The target was an HPt domain-containing protein from Desulfovibrionaceae.

Target sequence: MDAASIAGALGKIGYDVDLYLDLCRICLQEIPVLRERLAGCPAQGSEEVFRLAHSCKNTCGAIGADICAALCARVETAARAGDAGETGALVGELVPELVRVEATVRRVLEDPVAYGLVPPE

Starting nanobody, numbered sequentially rather than by an antibody scheme: QVQLVESGGGLAQAGGSLRLSCAASGRTFDIVSVAWFRQPPGKEREFVAAGFIESRSAYYADSVKGRFTISRDNAKNTVYLQMNSLKPEDTAVYYCAASDGIVLDPPEEYDYWGQGTQVTVSS

The predicted pose of the binder on its target:
Amino acid sequence: MDAASIAGALGKIGYDVDLYLDLCRICLQEIPVLRERLAGCPAQGSEEVFRLAHSCKNTCGAIGADICAALCARVETAARAGDAGETGALVGELVPELVRVEATVRRVLEDPVAYGLVPPE
Amino acid sequence: QVQLVESGGGLAQAGGSLRLSCAASGRTFDIVSVAWFRQPPGKEREFVAAGFIESRSAYYADSVKGRFTISRDNAKNTVYLQMNSLKPEDTAVYYCAASDGIVLDPPEEYDYWGQGTQVTVSS
């Protein structure tokens, strides 16, 4: 997640920095739960994996975590196709990416100015 | 697995107020985003407002900012749309929508939809 991706996400909400930071806070609450549920992938049905990936795609996309959102979309497609092997492999890539997104979102919230997130006066 | 039912629509005068309710039932604990959309007569469905679980922040269409407020009562699994300073242009069928993820204004990203409630604002 970089400055250009954050700027893109801000543009979708009219550059409302306060709203963007609230979306980041929601992401921090949701990502650990999504990661834990996805890590149990072989024990879950393809419908549950599809639903988790769909939710994760939207959540990551909303804050500009575009690499994560793209991985979520690939998991979503593989799960819908019933391709358990590809789904498992893609979840194996997605779980570490969720860890990276969580760490970045924490840094954004700790120092928003470093990421170009300056509230209007 | 989530059902949404709107209520509170009806007839109002321009400048008046209405409060819409959206009751959610089923597997509601996963819902992260809730929204209101509307479909004016002869027009496509358009975004009105979005709210998020555990956040006081909301996202509004420009046409309703300052007049409409989205809120929720988590104990009742109910979302509200307070509509003040109503205009004839607000006449539409109003739909409640929900998602398990963060979603703003694209209707195709909302997974659950209500049946709609009619709001008519006379001049």

Nothing was measured: every structure and outcome here came from computational prediction.

L104I, in CDR3, made predicted binding stronger and became the baseline. Both side chains packed against target I13, so the benefit may have come from a subtler hydrophobic fit. In the binder's CDR2, F52 also reached target L19, and E54 gained a hydrogen bond to target Q29.

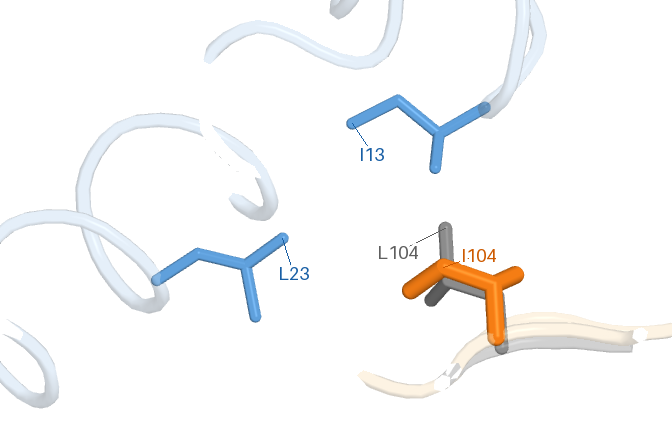
L104I beside target I13 and L23, with the old side chain gray, the new one orange and target residues blue. These views use one predicted model apiece and draw its polar contacts as dashes; the text follows the consensus of the predictions, so the two can differ.

I'd call R56D, in CDR2, a winner for predicted binding, and it was carried forward. The arginine had only grazed target D22, and the aspartate made no steady contact. Binder R27 gained a salt bridge to target E48, while the new F52 and E54 contacts disappeared. Local contacts did not explain the improvement.

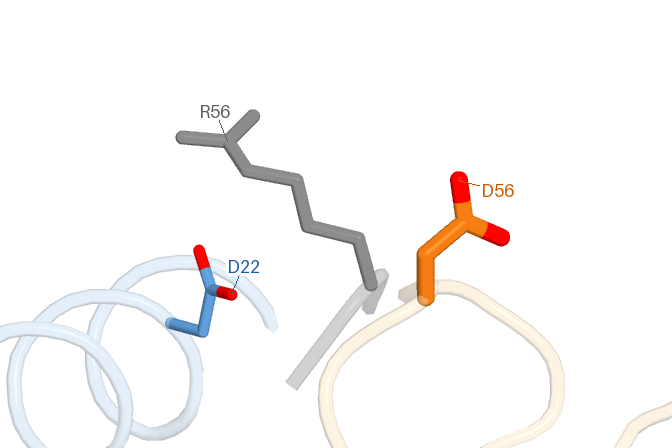
R56D near target D22.

The S99P candidate was expected to bind far less avidly than the baseline. This CDR3 serine had scarcely touched target N58, and proline held no contact. Among several shifts, binder F52 traded target I26 for L19, and binder R27 lost its salt bridge. Proline's restricted backbone may have distorted the loop.

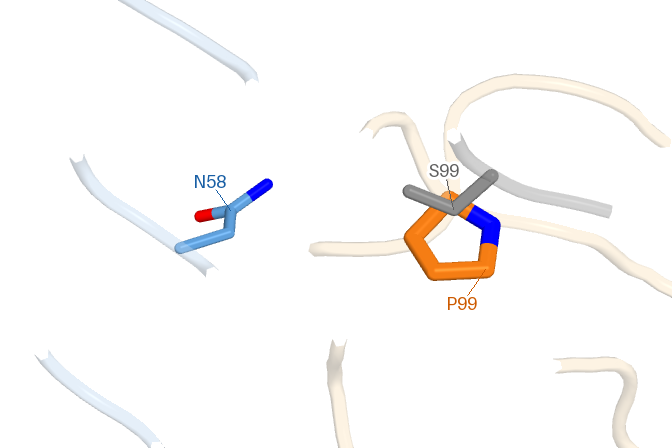
S99P near target N58.

S55W, in CDR2, made modelled binding much weaker. The serine had hydrogen-bonded to target D22, whereas tryptophan lay against target R25 and I26. The added packing apparently could not replace a small hydroxyl group placed beside a carboxylate.

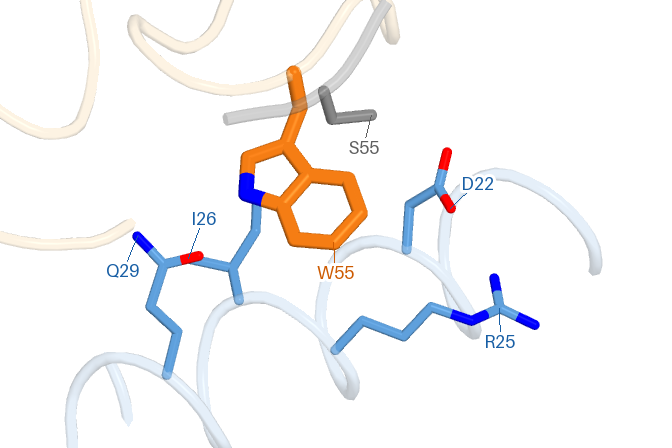
S55W with target D22, R25, I26 and Q29.

I'd call I102P, in CDR3, a heavy loser for predicted binding. Isoleucine had packed against target L23, I26, T59 and A62, with a backbone hydrogen bond to T59. Proline, which has no amide hydrogen to donate, lost that bond and the L23 contact. Binder R27 and D100 also lost salt bridges, and binder S55 its hydrogen bond. The site seemed sensitive to both backbone and side-chain geometry.

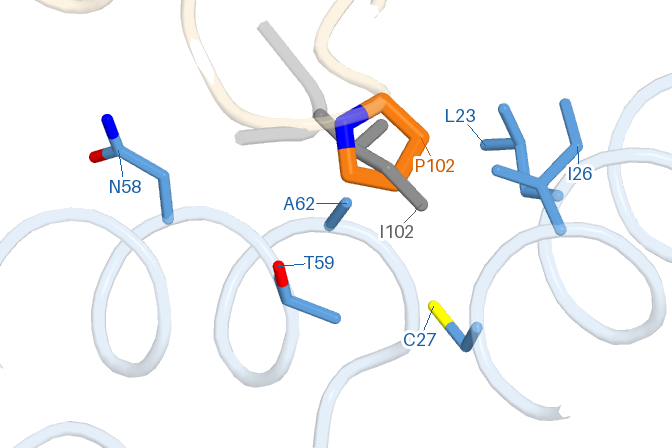
I102P among target L23, I26, C27, N58, T59 and A62.

The S57G candidate was expected to bind about as well as the baseline, which was kept. This CDR2 serine had packed against and hydrogen-bonded to target D22; glycine only brushed target L19 and D22. Binder E109 also lost a hydrogen bond to target N58. The serine's bond looked dispensable, perhaps because binder S55 still engaged D22.

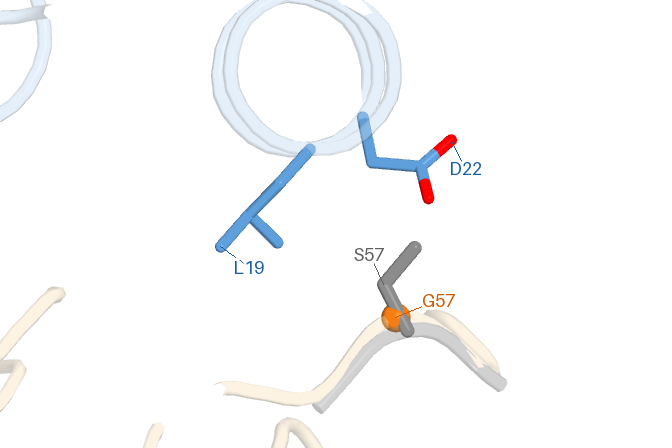
S57G beside target L19 and D22.

Y112I, in CDR3, weakened predicted binding. Tyrosine had made only glancing contact with target R51, and isoleucine made nothing lasting. In the binder's CDR1, however, R27 and D30 lost their salt bridges to target E48 and R37, respectively. The ring may have helped hold neighboring loops in place.

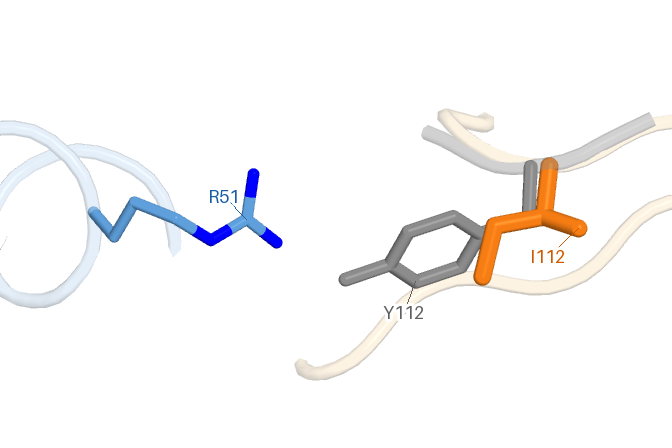
Y112I near target R51.

I'd call I102L a loser for modelled binding, though a milder one than proline. Leucine kept all four of isoleucine's packing partners and the backbone bond to target T59; the only loss was binder R27's distant salt bridge. The contacts explained little, but both substitutions at this position were consistent with a preference for isoleucine's β-branched shape.

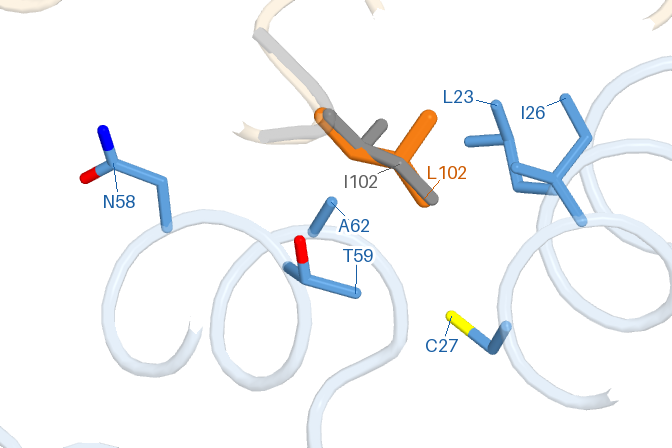
I102L among target L23, I26, C27, N58, T59 and A62.

The D100F candidate was predicted to bind more avidly and became the baseline, joining L104I and R56D. This CDR3 aspartate had formed a salt bridge with target R51 and a backbone hydrogen bond to target S55. Phenylalanine gave up both and packed against R51. Binder I102 additionally reached target C27, while binder E109 lost its hydrogen bond to target N58. An aromatic ring can lie favorably against arginine, and here that may have been worth more than a charge pair.

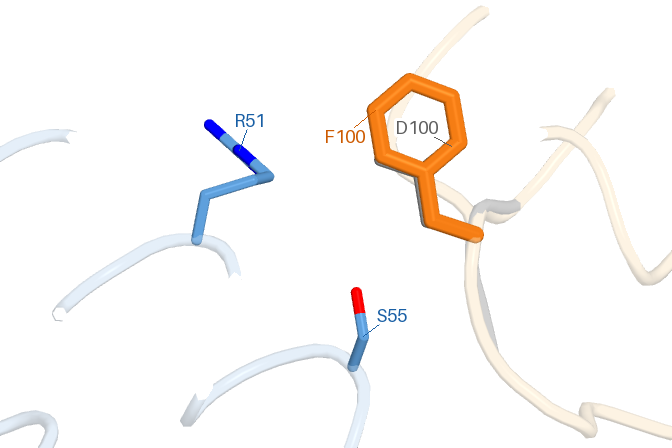
D100F with target R51 and S55.

V32F, in CDR1, made computed binding far weaker. Valine had packed against target E30, and phenylalanine added target I26. Binder D30 and F100 gained contacts too, but binder S55 lost its bond to target D22, and binder E109 left target N58. The ring may have crowded I26, which binder F52 and I102 already covered.

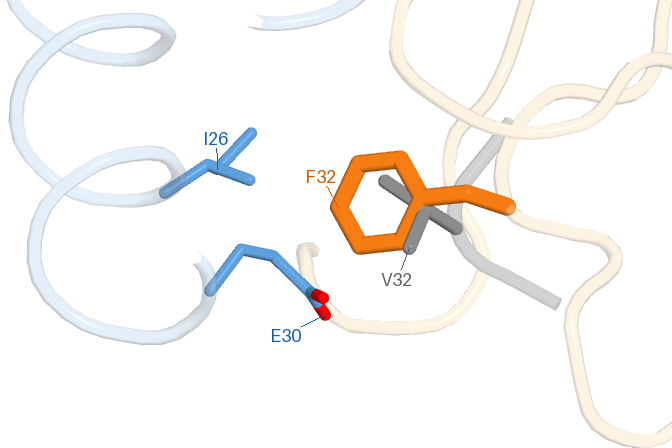
V32F against target I26 and E30.

I'd call E109F, in CDR3, a large loss for predicted binding. Glutamate had rested against target N58, which phenylalanine hardly reached. Binder F100 gained a backbone bond to target S55, but binder I102 and I104 lost target C27 and L23, respectively. The change seemed to loosen hydrophobic packing elsewhere along the loop.

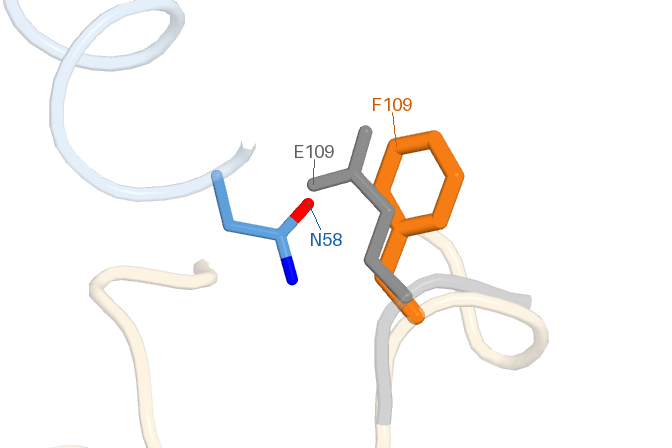
E109F near target N58.

The D111Y candidate was expected to bind much less avidly than the baseline. This CDR3 aspartate had made a salt bridge to target R51 and a hydrogen bond to target H54; tyrosine replaced both with packing on target F50. Despite a new salt bridge from binder E109 to target K57, the loop again lost target C27 and L23. Unlike position 100, this site appeared to need its carboxylate.

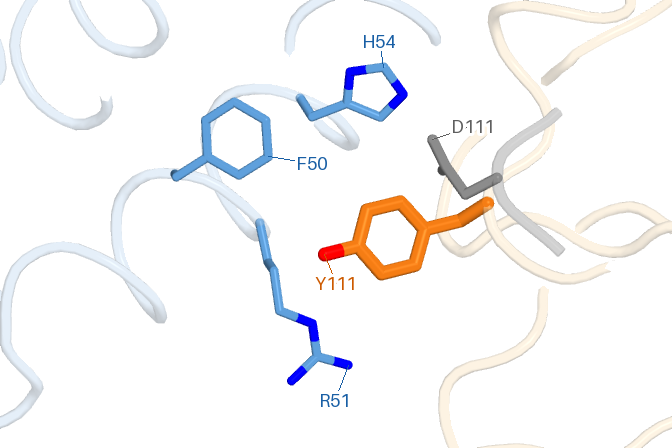
D111Y with target F50, R51 and H54.

E109T made predicted binding much weaker. Threonine did not maintain glutamate's contact with target N58. Binder Y59 also came away from target I13 and L19, and binder I102 from target C27. With both a large aromatic and a small polar replacement faring badly, glutamate's reach or charge probably helped position CDR3.

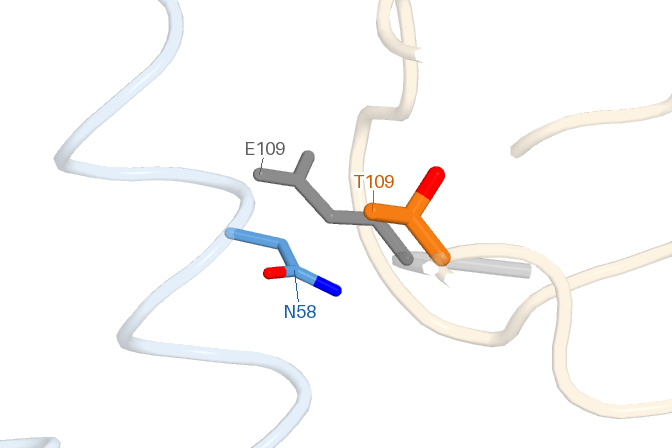
E109T near target N58.

I'd call S55Y a heavy loser for modelled binding. The binder's serine had hydrogen-bonded to target D22 and touched target I26. Tyrosine packed against both and target R25, but its hydroxyl did not restore the bond. Both CDR1 salt bridges also disappeared. As with tryptophan, a large ring seemed ill-suited to a site served by a short hydrogen-bond donor.

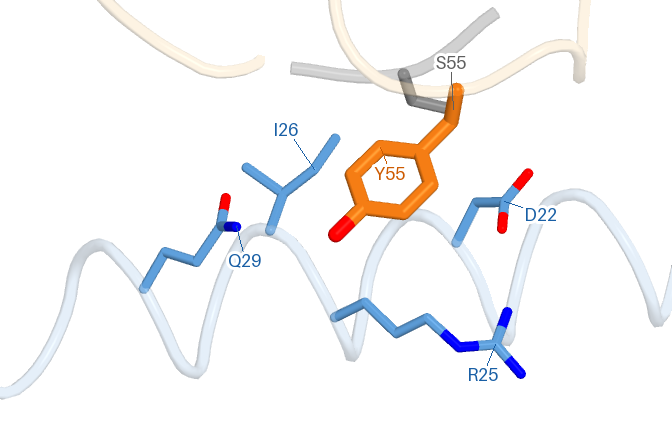
S55Y with target D22, R25, I26 and Q29.

The Y59L candidate was predicted to bind far less avidly than the baseline. In CDR2, leucine touched target I13 and L19 just as tyrosine had, but nearby contacts shuffled, and binder I102 and I104 lost target C27 and L23. The broad ring may have supported CDR3 packing in a way leucine could not.

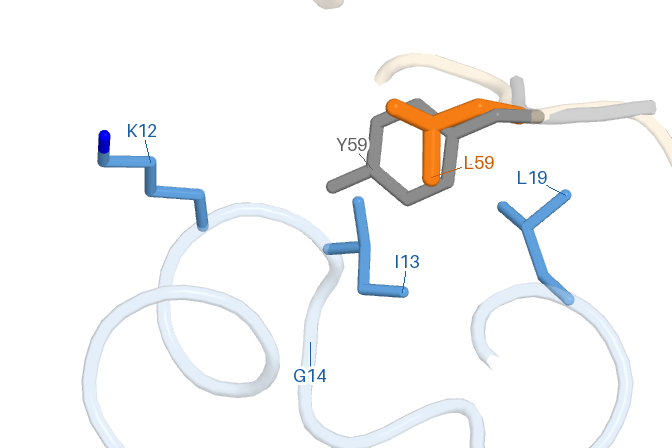
Y59L with target K12, I13, G14 and L19.

G101L, in CDR3, made predicted binding far weaker, and the complex could not be modelled with confidence. Glycine had lightly touched target S55 and T59. Leucine's contacts were unknown, but there may have been no room for a side chain, or the loop may have needed glycine's flexibility.

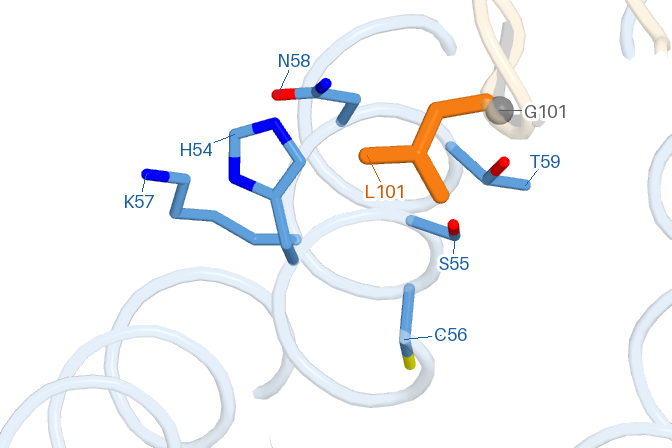
G101L laid onto the baseline's pose, beside target H54, S55, C56, K57, N58 and T59.

The best design combined L104I, R56D and D100F. It had a confidently modelled interface and was predicted to bind far better than the starting nanobody.

Final sequence: QVQLVESGGGLAQAGGSLRLSCAASGRTFDIVSVAWFRQPPGKEREFVAAGFIESDSAYYADSVKGRFTISRDNAKNTVYLQMNSLKPEDTAVYYCAASFGIVIDPPEEYDYWGQGTQVTVSS

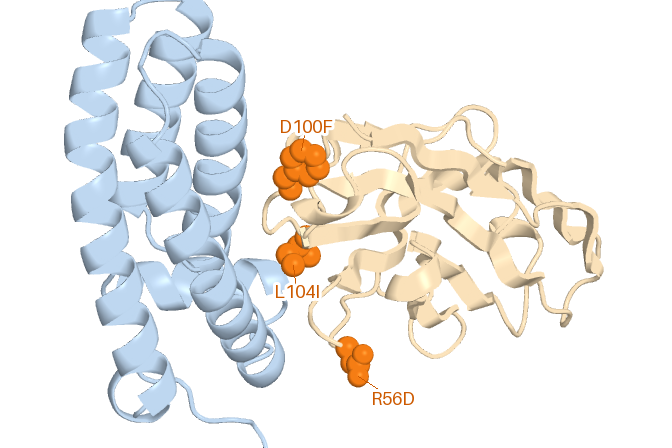
The final complex, with the target pale blue, the binder pale orange and the substituted side chains as orange spheres.

Against this target, the predictions favored hydrophobic coverage of its helices. Binder I102 sat against target L23, I26, C27, T59 and A62, with a backbone bond to T59. Binder I104 and the aromatic Y59 and F52 covered the adjoining target I13, L19, L23 and I26, although F52 was never varied. Target R51 was best served by a ring at binder position 100 alongside an aspartate at 111, which also bonded to target H54. Target D22 favored a small donor at binder position 55, while the serine at 57 was optional. Away from the main contacts, aspartate was preferred to arginine at binder position 56.

The predictions also favored keeping binder G101, E109 and Y112, despite their modest contacts. They disfavored proline at binder positions 99 and 102, bulky rings at 32, 55, 109 and 111, and leucine at 59, 101 and 102. Touching the same target residues, or more of them, did not guarantee better predicted binding.